Editing a nanobody against an EF1B guanine nucleotide exchange domain

The target is the translation elongation factor EF1B beta/delta subunit guanine nucleotide exchange domain-containing protein from the DPANN group.

Target sequence: MGMAMAVYRIYPEENADLAQLVDEISKIDKVKSVQREPIAFGLEVIKVGILFDDKKDKPEETEEKIRSLAGVREMESLDVTLIS

Starting nanobody, numbered sequentially along the chain: QVQLQESGGGLVQAGGSLRLSCTYSGQTSSIDALGWFRQAPGKERETVATIRSRSGGTQYADAVKGRFTISRDNAKDTVYLEMNSLKPEDTAVYYCASFSILGPGNPETNWGQGTQVTVSS

Predicted structure:
Amino acid sequence: MGMAMAVYRIYPEENADLAQLVDEISKIDKVKSVQREPIAFGLEVIKVGILFDDKKDKPEETEEKIRSLAGVREMESLDVTLIS
Amino acid sequence: QVQLQESGGGLVQAGGSLRLSCTYSGQTSSIDALGWFRQAPGKERETVATIRSRSGGTQYADAVKGRFTISRDNAKDTVYLEMNSLKPEDTAVYYCASFSILGPGNPETNWGQGTQVTVSS
């Protein structure tokens, strides 16, 4: 099995509706986890896990779908782990 | 970098009021949030109040809700903490701070030097 989990931190725009953004990210294919996470000064970020076939899938396609959503300011790759 | 300087601390009787000021300078367009924090002797630094740079949205620690107000004057590059109904347990060094996300994975917190607030019973 060539499955991988990639984990990202999403930095929302200041005025983004986080509940709506979490919902929109959750609907994107290959997205398996979406969690709000406090960072500092009352600000929150969103931690996202995607599961993909590392030999067949291009995680960049899922990344671009997330990055293109209204309210996404920046996206940070945190980890990529192979899952056997 | 953002430079911050607090003023307005002092000695006040319980039930009294005090207004803290914090001027900030430098890369101020990068600021995502500003806040007031405090540290009492022997205790960890804690959040008092924060204000978001663009929306002006505020948050307060439960211990100060209804008594303290954070506000900002963009024309003066100044953030304020209006403290009313002060209690002896509000005694602490109060710090102003800014938070900036300079890029993915690049958060930056800048701190002022602090101003002492002492509330006598």

All structures and outcomes here are computed by a model rather than measured, so real binding may differ.

1. With the starting nanobody as the parent, what does D32E+G57S do? Prediction: It ranks about the same, and the parent stays. In CDR1, D32 forms a salt bridge with target R73, while G57 in CDR2 has no steady contact. Glutamate keeps the charge on a longer arm, but the pose is too uncertain to show whether the bridge survives.

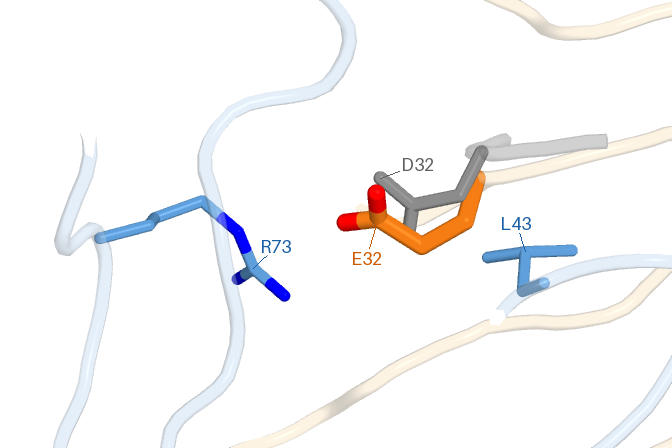
D32E near target L43 and R73, with the old side chain gray, the new one orange and target residues blue. Dashes in these pictures mark polar contacts in a single prediction; the text follows the consensus of the predictions, so the two can differ.

2. What if two glycines gain side chains, in G56R+G105S? Prediction: Binding is expected to change little, and neither edit is kept. G56 in CDR2 only grazes target E14, and G105 in CDR3 grazes target Y11 and E76. Arginine could pair with an acid, but no reliable pose shows it doing so.

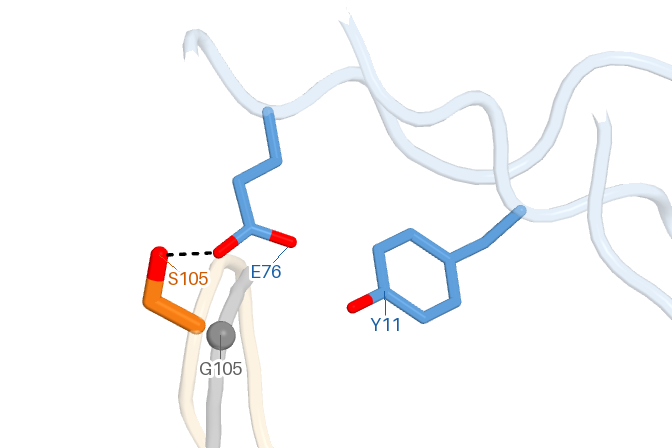
G105S beside target Y11 and E76.

3. How does D32N+F99M fare? Prediction: It is less likely to bind, by the model, and is dropped. Asparagine lacks the charge that pairs D32 with target R73. Methionine replaces a CDR3 ring that rests against target I39, A40, F41 and L43. The new pose is uncertain, and either edit could be responsible.

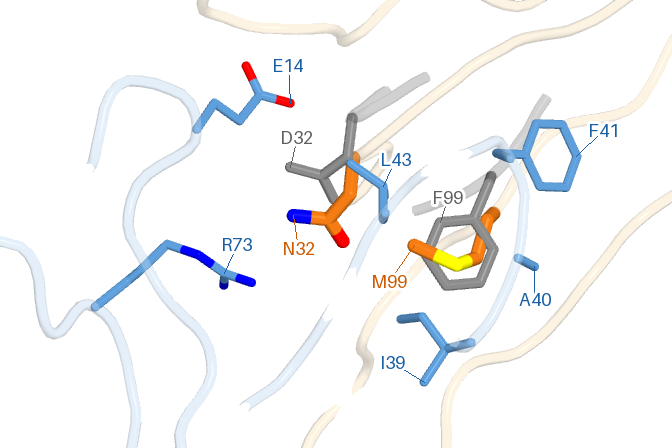
F99M and D32N with target E14, I39, A40, F41, L43 and R73.

4. What about R54Y+F99N? Prediction: This design ranks worse, so the parent stands. R54 in CDR2 holds target E14 through a salt bridge and a backbone hydrogen bond, though it also lies near the like charge of target R73. Tyrosine removes the charge, and N99 brings a polar amide to a hydrophobic patch. Both are plausible costs, with no dependable pose to check.

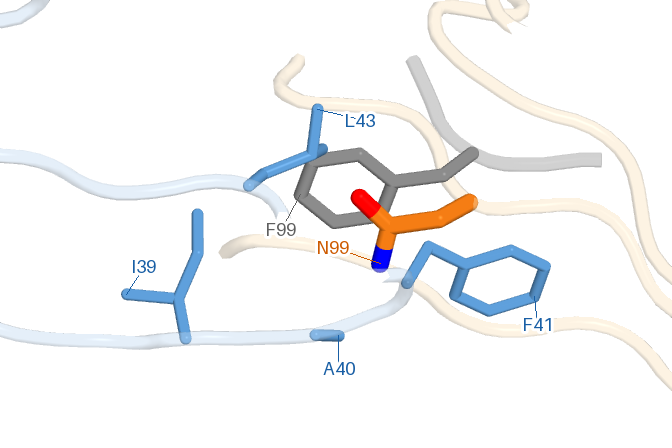
F99N with target I39, A40, F41 and L43.

5. Does L34M+S53K make a difference? Prediction: The ranking hardly moves, and the parent is unchanged. Leucine and methionine at CDR1 position 34 both just brush target F41. In CDR2, K53 loses the backbone hydrogen bond that S53 makes to target E14, suggesting that this bond matters little.

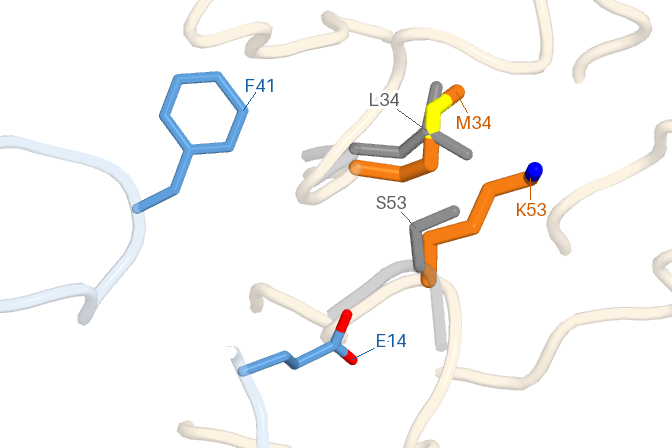
S53K and L34M with target E14 and F41.

6. What follows from T50V+R52F in CDR2? Prediction: The pair is predicted to weaken binding and is set aside. T50 hydrogen-bonds to the backbone of target F41, and R52 to that of target G42. Neither new side chain can make such a bond, and a rigid ring at 52 may fit poorly, though the model cannot place this design with confidence.

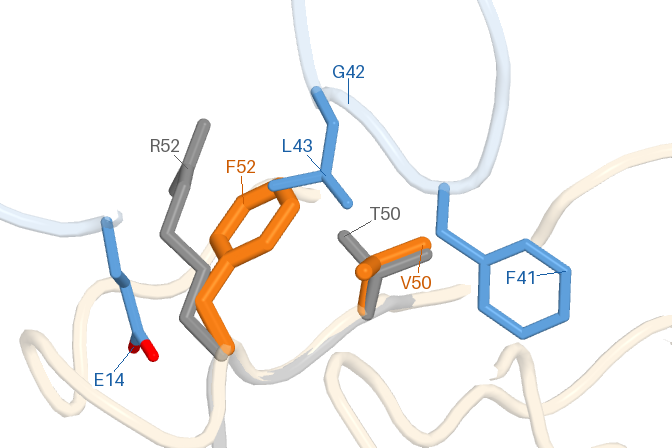
R52F and T50V laid onto the parent's pose, with target E14, F41, G42 and L43.

7. How does S53N+G105S compare with the parent? Prediction: It ranks about level and is not carried forward. S105 gains a hydrogen bond to target E76, while N53 gives up the backbone bond to target E14. The changes may cancel, or both may be minor.

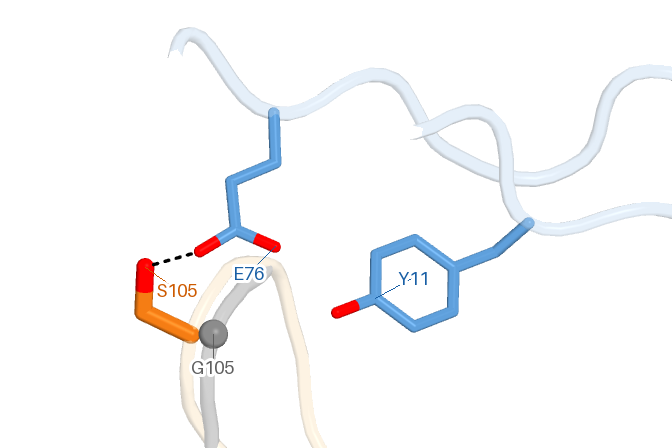
G105S with target Y11 and E76.

8. What happens with F99A+T109E in CDR3? Prediction: The design ranks better and becomes the parent. Of the hydrophobic patch, A99 retains only target F41, which E109 also contacts, as threonine did. Binder D32 and I101 now settle against target L43, and binder L102 against target Y11, although T50 loses its hydrogen bond. A very small residue at 99 may let its neighbors close in, which methionine and asparagine perhaps did not allow, but T109E could also explain the gain.

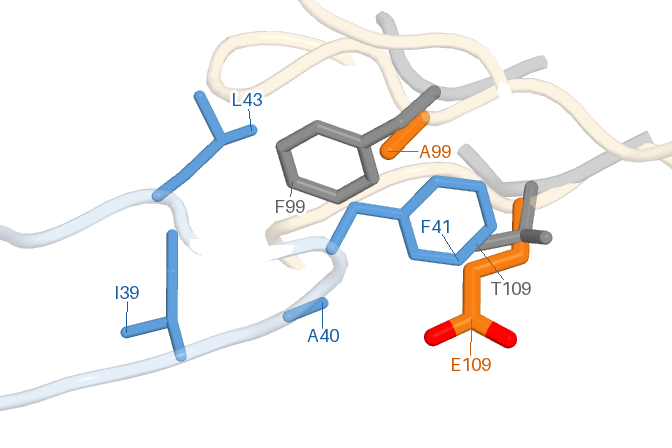
F99A and T109E with target I39, A40, F41 and L43.

9. On this parent, what does S55Y+A97Y do? Prediction: It is far less likely to bind, by the model, and is discarded. S55 in CDR2 hydrogen-bonds to target E14 through both backbone and side chain, and A97 in CDR3 sits against target F41. No trustworthy pose emerges; tyrosine may be too bulky for one or both sites.

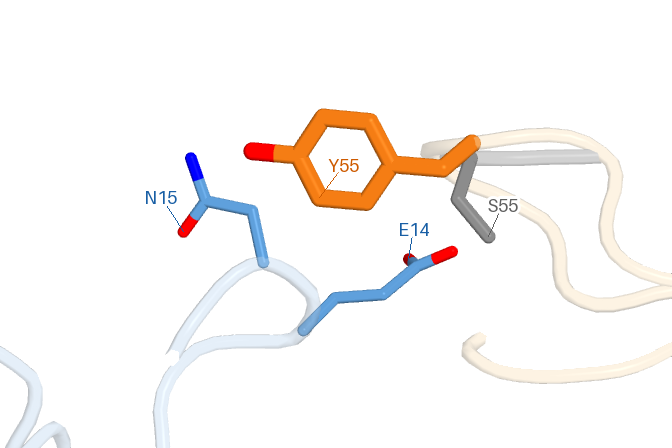
S55Y laid onto the parent's pose, with target E14 and N15.

10. And D32E+A33L in CDR1? Prediction: This ranks far worse, leaving the parent in place. D32 contacts target L43 and R73, and A33 nestles against target F41 and L43. The pose is unresolved. D32E was tolerated in design 1, so crowding by leucine is a reasonable suspect, though the parent has since changed.

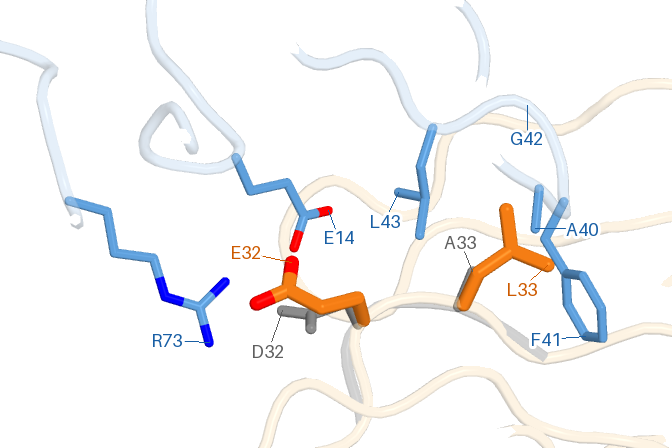
D32E and A33L laid onto the parent's pose, with target E14, A40, F41, G42, L43 and R73.

11. What comes of adding charges with S53D+S98K? Prediction: Binding is predicted to weaken greatly, and both edits are dropped. S53 now only skims target E14, and S98 in CDR3 skims target F41. Aspartate might repel the glutamate, and lysine might fit badly near the ring, but the pose is too doubtful to tell.

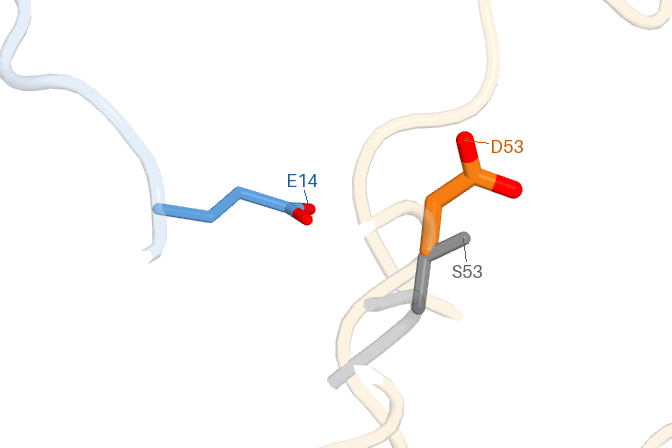
S53D beside target E14.

12. Where does R52P+N106R land? Prediction: It ranks far worse and is not kept. R52 lies against target E14 and L43, while N106 in CDR3 hydrogen-bonds to target Y11 and E76. With no settled pose, we can only infer that proline distorts CDR2 or that arginine cannot reproduce the shorter amide's bonds.

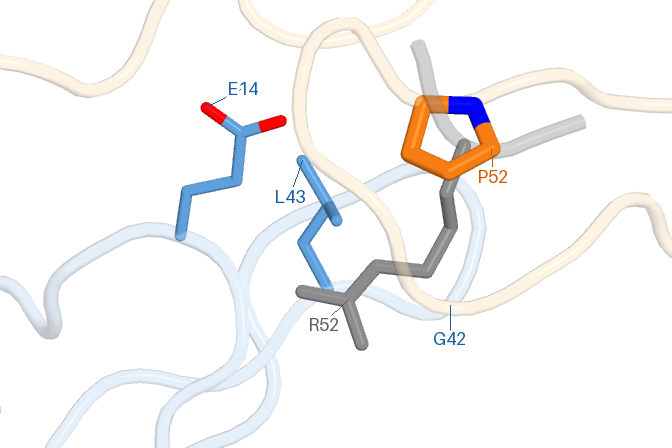
R52P with target E14, G42 and L43.

13. What is the effect of G35P+R54N? Prediction: By the model, binding becomes much less likely, so the parent remains. G35, at the end of CDR1, has only marginal contact with target F41, but proline could disturb the backbone there. Asparagine cannot keep the R54 salt bridge to target E14. The pose is unreliable, and neither cause is isolated.

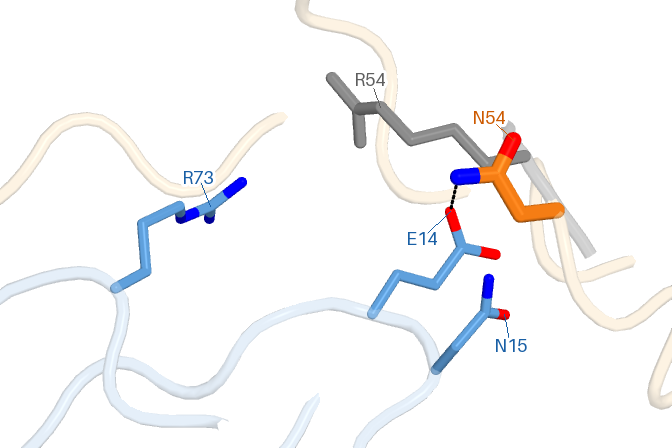
R54N with target E14, N15 and R73.

14. What if both charges are preserved, as in D32E+R54K? Prediction: The design ranks worse and is passed over. D32 pairs with target R73, and R54 with target E14. Glutamate reaches farther than aspartate, and lysine lacks arginine's flat, branched tip. Shape may therefore matter alongside charge, though the new arrangement is uncertain.

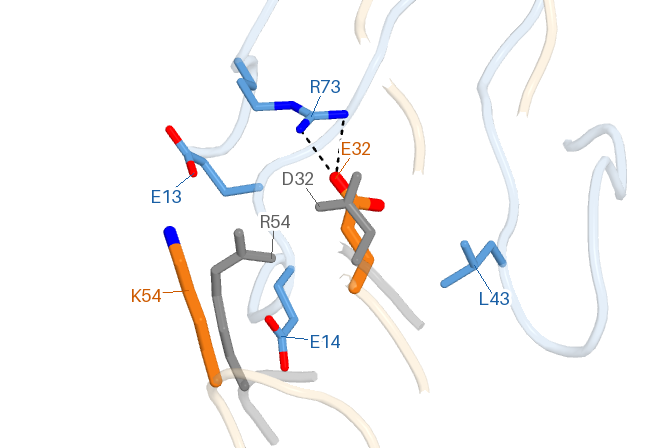
D32E and R54K with target E13, E14, L43 and R73.

15. How about R54H+A97D? Prediction: A large weakening of binding is predicted, and the parent holds. Histidine is mostly neutral and a poor salt-bridge partner for target E14, while aspartate puts a charge where A97 meets target F41. No clear pose separates the two possible costs.

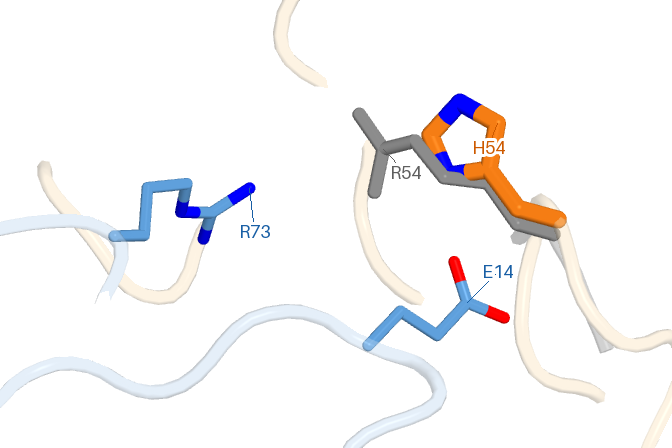
R54H with target E14 and R73.

16. What does R52G+P107Y bring? Prediction: It ranks far better and takes over as the parent. G52 gives up arginine's packing on target E14 and L43. In CDR3, Y107 only brushes target I39, A40 and F41, whereas proline packed against the first two. Binder R54 and S55 now meet target N15, and binder P104 meets target E74. R54 loses its salt bridge to target E14, and binder L102 leaves target Y11 and R73. The edited residues' own contacts do not explain the gain. Glycine, unlike phenylalanine or proline at 52, may let CDR2 reseat, and removing P107 may relax CDR3.

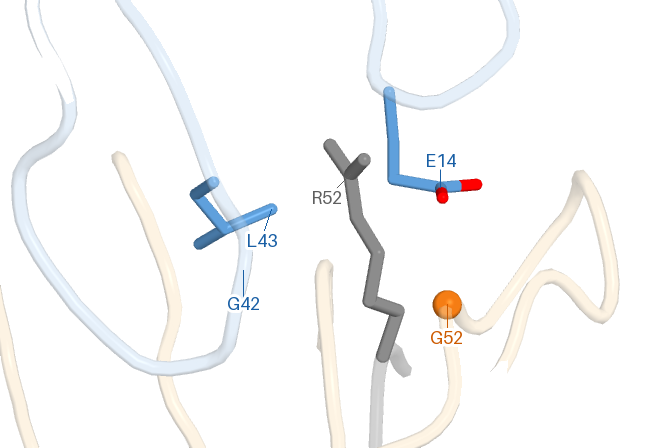
R52G with target E14, G42 and L43.

17. From this parent, what does S53N+Y107L do? Prediction: It is more likely to bind, by the model, and both edits are kept. N53 grazes target E14 as serine did, and L107 just reaches target A40, so the contacts offer little explanation. S53N was part of a neutral pair in design 7, which tentatively points to the leucine.

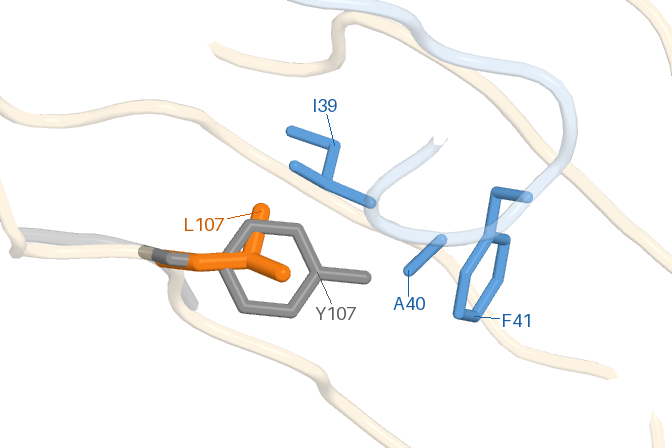
Y107L with target I39, A40 and F41.

Design 17 is the best overall. It differs from the start by R52G+S53N+F99A+P107L+T109E, ranks far better, and has a confidently predicted interface.

Final sequence: QVQLQESGGGLVQAGGSLRLSCTYSGQTSSIDALGWFRQAPGKERETVATIGNRSGGTQYADAVKGRFTISRDNAKDTVYLEMNSLKPEDTAVYYCASASILGPGNLEENWGQGTQVTVSS

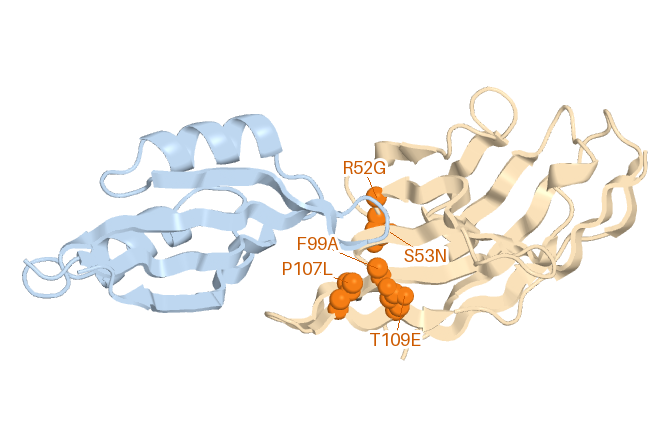
The final complex, with the target pale blue, the binder pale orange and side chains that differ from the start as orange spheres.

The predictions favor a snug pocket around target F41, formed by binder A33, framework F37, T50, A97, A99 and E109, with alanine at 33, 97 and 99. Hydrophobic CDR3 residues extend the interface: I101 covers target Y11, I39 and L43, and P104 lies against target Y11, E74 and E76. The backbone of binder G105 hydrogen-bonds to target Y11.

On the polar side, the model favors aspartate at binder position 32, paired with target R73, and arginine at 54, which in the final design bridges to target E13. The backbones of R54 and S55, and the small S55 hydroxyl, hydrogen-bond to target E14. The best design also has glycine at 52 and leucine at 107, although both contribute little direct contact.

Because edits came in pairs, the warnings are inferences. The predictions disfavor replacing R54, even with lysine, enlarging binder A33, S55 or A97, adding charge at 97 or 98, and introducing proline at 35 or 52. This target appears to favor a close fit around F41, with matched charges at the edges, over added bulk.